An arginine in a surface loop marks this site on a LytR/AlgR family response regulator from Flavobacterium. Beside it, a short helix presents a lysine and a hydrophobic patch.

Target sequence: MEGETGTDILYIESLSNYMKLYSAKLNLPLIIYGSLSSIASEIDSNNFVQVHRSFIVNVAKIKTVTFKTLTMSNGEMIPVGRKYKILLDSFFK

Starting antibody Fv: VH: EVQLVESGGGLVQPGGSLRLSCAASGFDLRDYFIHWVRQAPGKGLEWVASIISLVDYTSYADSVKGRFTISADTSKNTAYLQMNSLRAEDTAVYYCARDSESADDFVMGYWGQGTLVTVSS VL: DIQMTQSPSSLSASVGDRVTITCRASQSIGDDLAWYQQKPGKAPKLLIYSADTLDSGVPSRFSGSRSGTDFTLTISSLQPEDFATYYCQQDYNEYGVFLTFGQGTKVEIK

Structure prediction before any mutation:
């Protein structure tokens, strides 16, 4: 997870029993079996923040944030849960 | 097991003060929104205040703004509601509640049993 | 501020009846509505969140729906343990936490 691709990671999408790791270097997401808790020890927690029950994003790769969405540097739009919005906003102060 | 236990309610004269406590167990209070919700006798539910200590965030209902202060001591896993300049209309059972982890919105999945505050001369 | 208007304020029903409770928002709130059940002397209990999602352990006779700004809680076949007061709650606020409850609907035995 971490290493040479760690700084290029855009976001992680959590699904039932697996996750999709989206990277600027890859055309397709990396499929990782497991849970968000199992991956948390493997990623740089200083740069990653949960924004939705199913999404963790790289804060350094966020372009814009609105009321219910954010846009990543590659143009992808990610939903933002309202309780997570408060946490995300504090990260930028 | 997630548990919330309120305490500190009682009888107080108008203009007086009380501090309510919400002792949390089964989770780290620092990481979750804690809400105070009150219910006057025979009446409906009214949101009062919210806190999340992780990011030093608080919010208040207009009816209590300037009179009530929500706070937390994460080393004791306890939230507080300091109530000043109390009025008769503040008479209620006060509940503390925690957000459900299953929702992205503010829905209260865990509640304490409440503590009664009576403001009477 | 968003106002939530519940109807009816009370109703009488028999075991086995279909019961419908409506909550109307004064403006669009999307699906940002929850339903709670409260029995006398007890704390409220979450039933439904996000308008139509049942909380864990809630019986399937409960359902929620939305049509525009009208939200409906339905109990398909009322049981003895369902006699209680029901509250809707919205949490739609662009700039932080601001929660509003409906005034409640008391469901009584006929």
């Amino acid at each position: 997870m971490e290493g040479e691709t760690g700084t290029d990671i855009l976001y992680i999408e959590s699904l039932s029993n697996y996750m999709k790791l989206y990277s600027a270097k890859l055309n397709l997401p990396l499929i990782i079996y497991g849970s968000l808790s199992s991956i948390a020890s493997e990623i740089d927690s200083n740069n990653f923040v949960q924004v939705h029950r199913s999404f963790i994003v790289n804060v350094a790769k966020i372009k814009t944030v609105t009321f219910k969405t954010l846009t990543m540097s590659n143009g992808e739009m990610i939903p933002v849960g309202r309780k997570y919005k408060i946490l995300l906003d504090s990260f930028f102060k | 097991e997630v548990q919330l236990v309120e305490s500190g309610g009682g009888l107080v004269q108008p203009g007086g003060s009380l501090r309510l406590s919400c002792a949390a167990s089964g989770f780290d209070l620092r990481d979750y929104f804690i809400h105070w919700v009150r219910q006057a006798p025979g009446k409906g539910l009214e949101w009062v205040a919210s806190i999340i200590s992780l990011v030093d965030y608080t919010s208040y209902a207009d009816s209590v703004k300037g009179r009530f202060t929500i706070s937390a001591d994460t080393s004791k896993n306890t939230a507080y509601l300091q109530m000043n300049s109390l009025r008769a209309e503040d008479t209620a059972v006060y509940y503390c509640a925690r957000d459900s982890e299953s929702a992205d919105d503010f829905v209260m999945g865990y509640w304490g049993q409440g503590t009664l505050v009576t403001v009477s001369s | 501020d968003i106002q939530m208007t519940q109807s009816p304020s009370s109703l009488s029903a028999s075991v086995g009846d279909r019961v419908t409770i409506t909550c109307r928002a004064s403006q669009s709130i999307g699906d940002d509505l929850a339903w709670y059940q409260q029995k006398p002397g007890k704390a409220p209990k979450l039933l439904i969140y996000s308008a139509d999602t049942l909380d864990s352990g809630v019986p399937s006779r409960f359902s929620g729906s939305r049509s525009g700004t009208d939200f409906t809680l339905t109990i398909s076949s009322l049981q003895p343990e369902d006699f209680a007061t029901y509250y809707c709650q919205q949490d739609y606020n662009e700039y932080g936490v601001f929660l509003t409850f409906g005034q409640g609907t008391k469901v009584e035995i006929k």

Nothing was tested at the bench: all structures and binding effects are computed. Antibody residues are labelled HC (heavy chain) or LC (light chain) and numbered sequentially along each chain; unlabelled residues are the target's. Initially, antibody aspartates surround that arginine, Arg82, while HC aromatic residues cover Lys83 and Ile86.

## Design 1: HC 33 and 105

Leucine goes in place of HC Phe33, which packs against Lys83 and Ile86, and serine in place of HC Asp105, which pairs with Arg82. Predicted binding is greatly reduced. No reliable pose emerges; losing either the ring or the charge could be responsible.

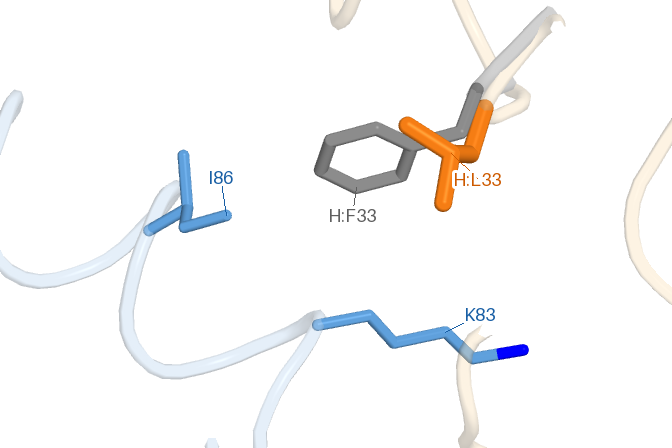
Leucine in place of HC Phe33, overlaid on the earlier pose near Lys83 and Ile86, with the old side chain gray, the new orange and target residues blue. Dashes in these pictures mark polar contacts in a single prediction; the text follows the consensus of the predictions, so the two can differ.

## Design 2: HC 33, 57 and 104

Histidine replaces HC Phe33, isoleucine replaces HC Tyr57 on Ile86, and methionine replaces HC Asp104, which bonds to His52, Arg53 and the backbone of Arg82 and Lys83. The modelled interaction gets much weaker, and the placement is uncertain. Methionine probably cannot sustain the side-chain hydrogen bonds, though two rings change as well.

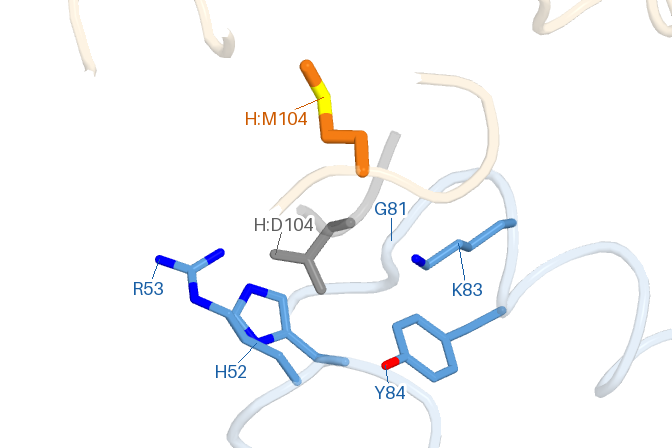
Methionine in place of HC Asp104, overlaid on the earlier pose near His52, Arg53 and Lys83.

## Design 3: HC 103 and LC 91

Threonine stands in place of HC Ala103, whose backbone bonds to Lys83, and tyrosine in place of LC Asp91, a salt-bridge partner of Arg82. Predicted affinity is lower. No pose is dependable, but a neutral ring plausibly suits arginine less than a carboxylate does.

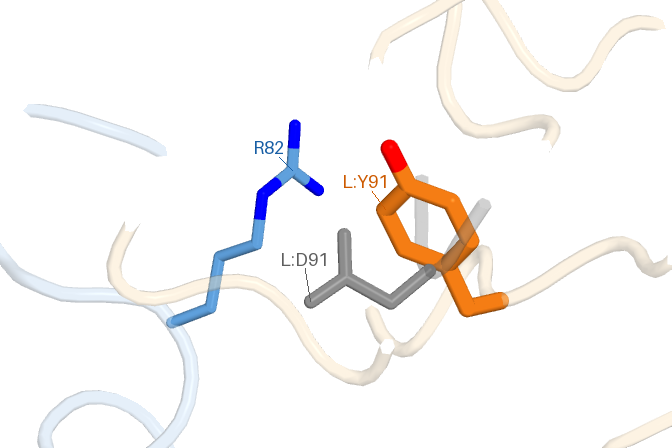
Tyrosine in place of LC Asp91, with Arg82.

## Design 4: HC 57, LC 32 and 92

Arginine replaces HC Tyr57 on Ile86. Leucine replaces LC Asp32, which pairs with Lys68 and Arg82, and aspartate replaces LC Tyr92, which lies against Phe67 and Lys68. The combination is predicted to weaken binding sharply. The complex is unresolved, perhaps because charges land on packing surfaces while a charge partner disappears.

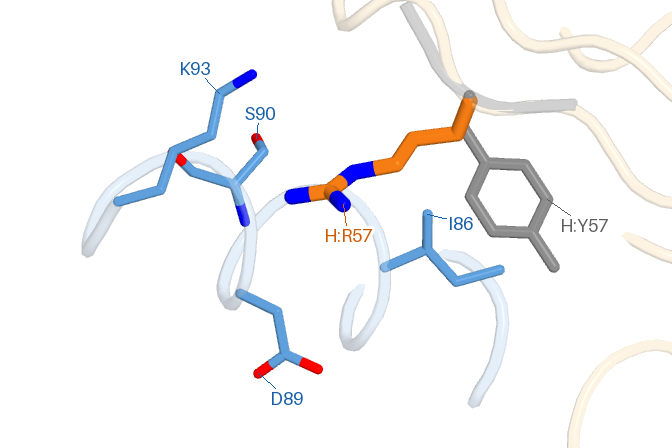
Arginine in place of HC Tyr57, overlaid on the earlier pose near Ile86, Asp89 and Ser90.

## Design 5: LC 91 and 93

Serine takes over from LC Asp91 at Arg82, and isoleucine from LC Asn93, which grazes Phe67 and Arg82. Predicted binding is much reduced, with no settled pose. The missing acid is a likely cause, although isoleucine could also disturb the loop.

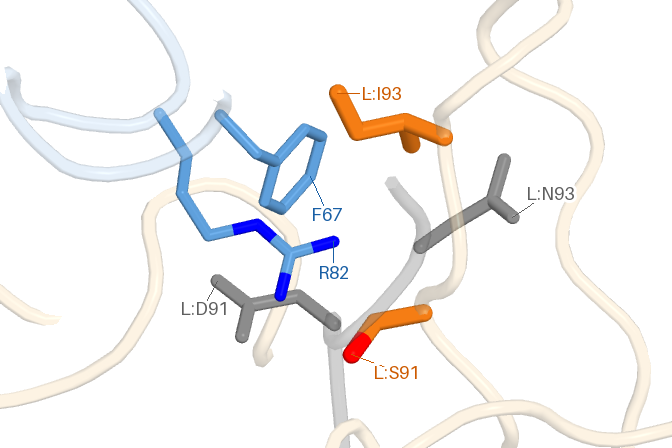
Serine in place of LC Asp91 and isoleucine in place of LC Asn93, with Phe67 and Arg82.

## Design 6: HC 103 and LC 30

Serine goes in place of HC Ala103, backbone-bonded to Lys83, and glutamate in place of LC Gly30, which has no lasting target contact. Predicted binding is improved, and both mutations carry forward. Serine preserves the backbone bond, while glutamate forms a salt bridge with Lys68. That added charge pair is the likelier explanation.

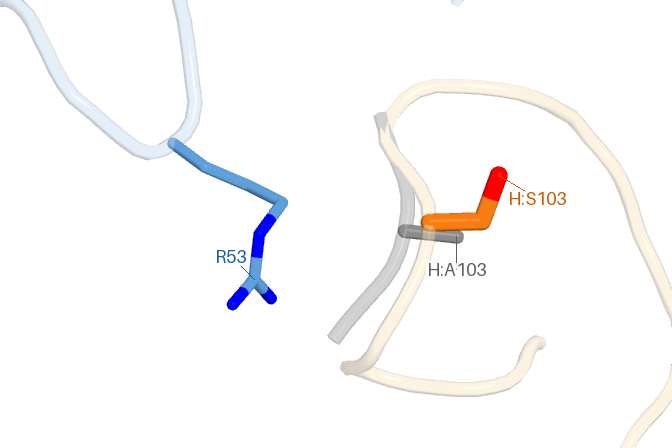
Serine in place of HC Ala103, with Arg53.

## Design 7: HC 106 and LC 91

Tyrosine replaces HC Phe106, which packs against Arg82, Lys83 and Ile86, and lysine replaces LC Asp91 at Arg82. Predicted affinity is far below that of design 6, the best design so far. No credible pose results; lysine would be expected to repel the arginine.

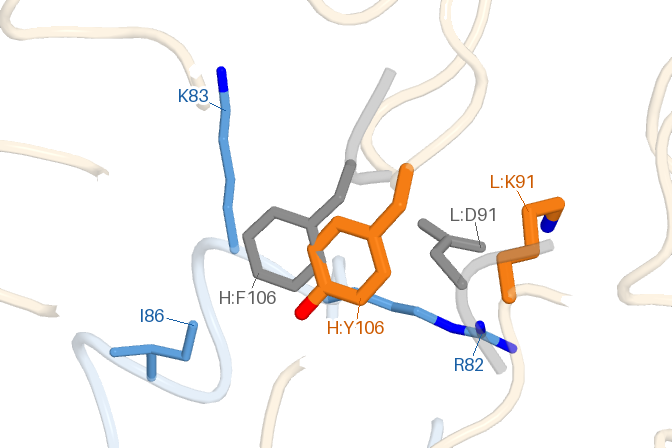
Tyrosine in place of HC Phe106 and lysine in place of LC Asp91, with Arg82, Lys83 and Ile86.

## Design 8: HC 57 and 106

Tyrosine again replaces HC Phe106, now with aspartate in place of HC Tyr57; both original rings touch Ile86. The modelled interaction gets far weaker and lacks a clear pose. A carboxylate probably suits Ile86 poorly, and the added hydroxyl may crowd the interface.

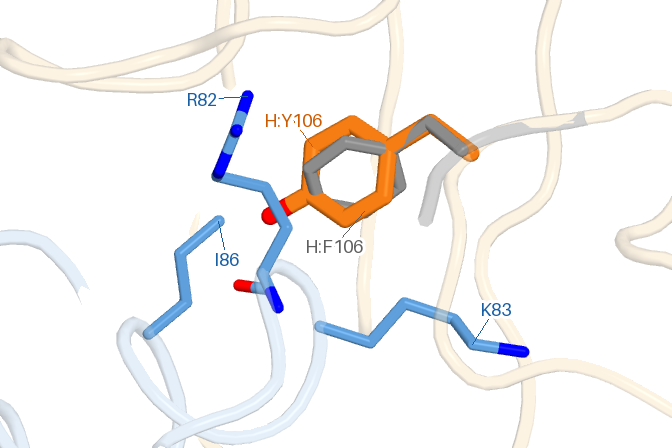
Tyrosine in place of HC Phe106, overlaid on the earlier pose near Arg82, Lys83 and Ile86.

## Design 9: HC 104, LC 94 and 96

Asparagine replaces HC Asp104 at His52 and Arg53, tryptophan replaces LC Glu94 on Phe67, and isoleucine replaces LC Gly96, which skims Ile86. Together they are predicted to strengthen binding, and all are kept.

Asparagine retains the hydrogen bonds, and isoleucine still makes little contact. Tryptophan spreads across Phe67, Lys68, Gly81, Arg82 and Lys85, suggesting a gain from its broad ring. Elsewhere, HC Phe33 and HC Ile52 gain packing on Leu87, and HC Asp99 pairs with Lys83.

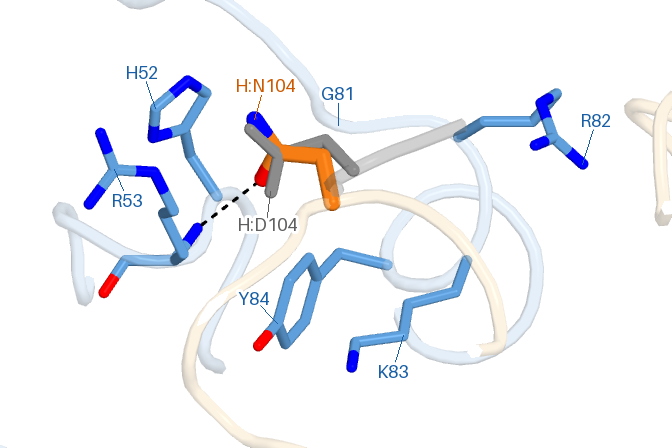
Asparagine in place of HC Asp104, with His52, Arg53, Arg82 and Lys83.

## Design 10: HC 104 and LC 94

Aspartate returns in place of hydrogen-bonding HC Asn104, and glutamate in place of broadly packed LC Trp94. Against design 9, predicted binding is reduced. Aspartate gains a salt bridge with Arg53, but glutamate touches only Phe67, and HC Asp105 loses Arg82. The reverted pair evidently matters, probably through tryptophan's coverage.

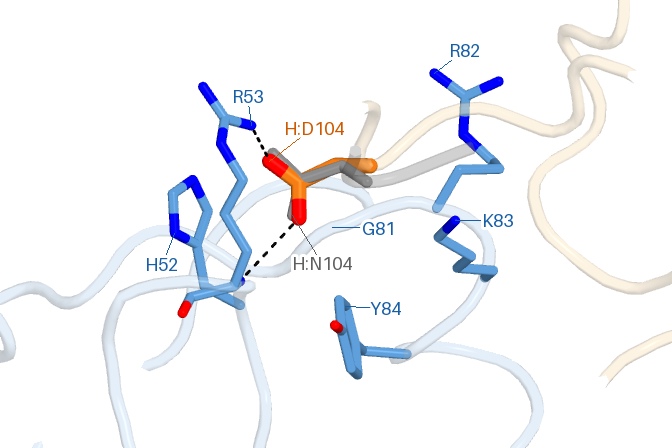
Aspartate in place of HC Asn104, with His52, Arg53, Arg82 and Lys83.

## Design 11: LC 32, 91 and 92

Asparagine replaces LC Asp32 and leucine replaces LC Asp91, both salt-bridged to Arg82, while glutamate replaces LC Tyr92, which only brushes it. Predicted affinity is lower. Asparagine hydrogen-bonds to Arg82, leucine hardly reaches it, and glutamate forms a salt bridge. One new charge pair apparently cannot compensate for two lost.

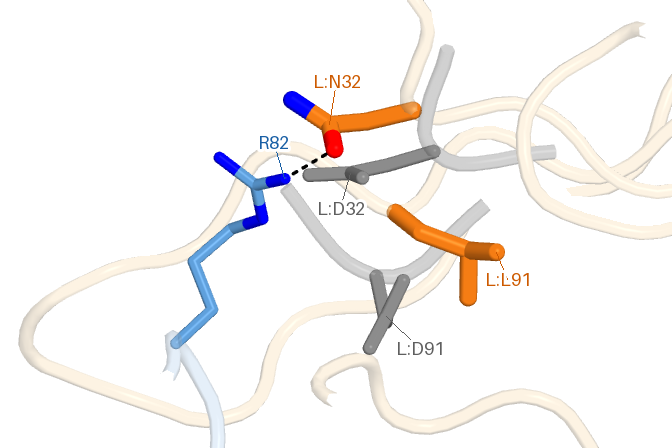
Asparagine in place of LC Asp32 and leucine in place of LC Asp91, with Arg82.

## Design 12: HC 105 and LC 95

Tryptophan goes in place of HC Asp105, paired with Arg82, and methionine in place of LC Tyr95, lightly touching Phe67 and Ile86. The modelled interaction gets much weaker. No trustworthy pose remains, and as in design 1, losing this acid may be the cause.

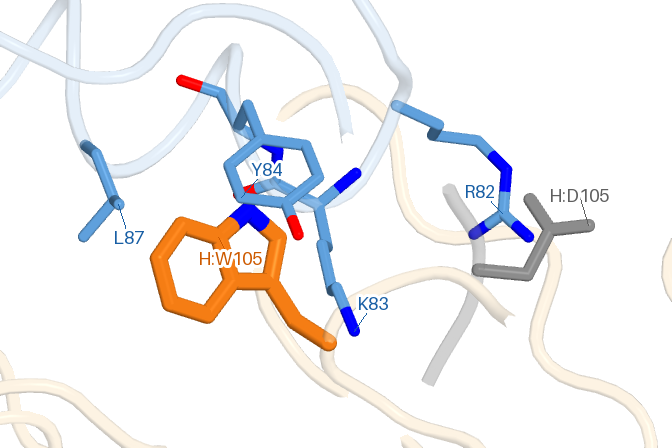
Tryptophan in place of HC Asp105, overlaid on the earlier pose near Arg82, Lys83 and Tyr84.

## Design 13: HC 102 and 106

Lysine replaces HC Ser102, which grazes Arg53, and histidine replaces HC Phe106, now packed against Lys83 and Ile86. Predicted affinity is higher, making this the best design so far. Lysine remains marginal and histidine keeps only Lys83. Arg82 gains a salt bridge from LC Glu30 but loses its bonds to LC Asp91. These contacts do not clearly explain the improvement.

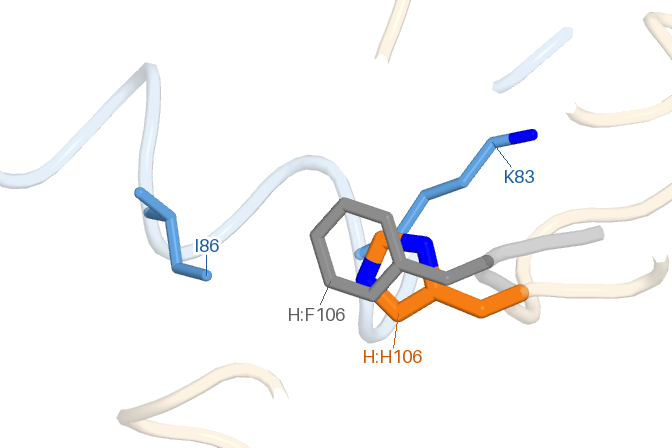
Histidine in place of HC Phe106, with Lys83 and Ile86.

## Design 14: HC 52 and 57, LC 95

Valine replaces HC Ile52 on Leu87, glutamine replaces HC Tyr57 on Ile86, and phenylalanine replaces LC Tyr95, which skirts Phe67 and the helix. Predicted binding is reduced relative to design 13. Both HC contacts persist, and phenylalanine packs against Phe67. The smaller HC side chains may cover the hydrophobic patch less fully.

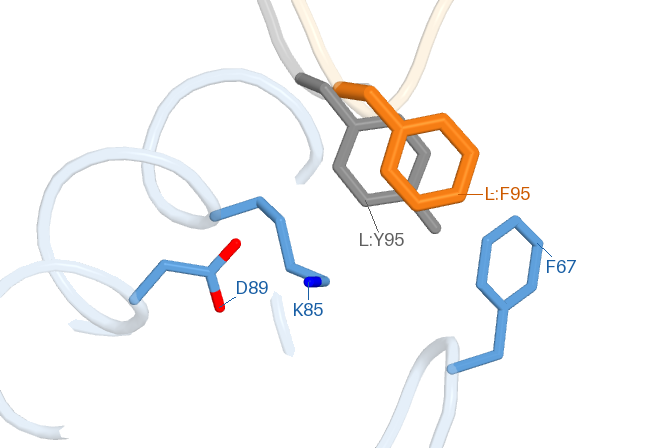
Phenylalanine in place of LC Tyr95, with Phe67, Lys85 and Asp89.

## Design 15: HC 33, LC 92 and 97

Leucine replaces HC Phe33, which spans Lys83, Ile86 and Leu87. Phenylalanine replaces LC Tyr92, now against Arg82, and tyrosine replaces LC Val97, which skims Ile86. The set is predicted to weaken binding greatly, leaving no convincing pose. Loss of the HC phenylalanine is again a suspect, though never tested alone.

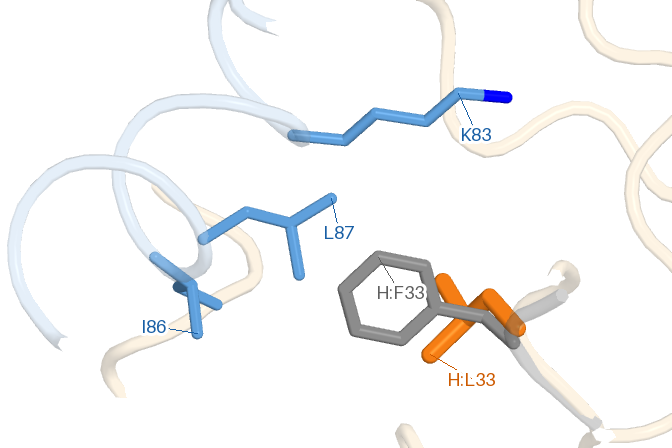
Leucine in place of HC Phe33, overlaid on the earlier pose near Lys83, Ile86 and Leu87.

## What the predictions favor

Design 13, carrying the mutations of designs 6 and 9, is the best overall. Its predicted binding is greatly improved over the start, and its interface is modelled with moderate confidence.

Final sequence: VH: EVQLVESGGGLVQPGGSLRLSCAASGFDLRDYFIHWVRQAPGKGLEWVASIISLVDYTSYADSVKGRFTISADTSKNTAYLQMNSLRAEDTAVYYCARDSEKSNDHVMGYWGQGTLVTVSS VL: DIQMTQSPSSLSASVGDRVTITCRASQSIEDDLAWYQQKPGKAPKLLIYSADTLDSGVPSRFSGSRSGTDFTLTISSLQPEDFATYYCQQDYNWYIVFLTFGQGTKVEIK

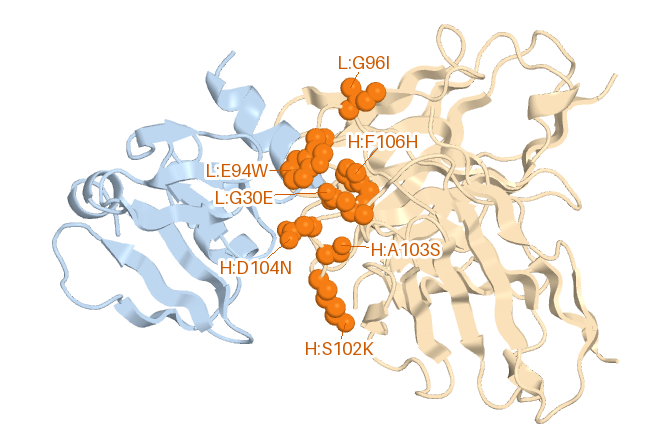
The final complex, with the target pale blue, the antibody pale orange and mutated side chains as orange spheres.

The predictions favor acids facing the basic residues: HC Asp105 and LC Asp32 at Arg82, LC Glu30 at Lys68 and Arg82, and HC Asp99 at Lys83. His52 and Arg53 suit a compact hydrogen-bonding side chain at HC 104, which need not be charged. Hydrophobic cover comes from LC Trp94 around Phe67 and from HC Phe33, HC Ile52, HC Val55 and HC Tyr57 over Ile86 and Leu87. At HC 106, phenylalanine or histidine fits against Lys83.

Because mutations always came in groups, the cautions are inferences. The predictions argue against shrinking or charging the side chains over the helix, placing tyrosine at HC 106, or removing acids near Arg82. That includes LC Asp91: although its bonds are absent from the final model, every design replacing it has lower predicted affinity.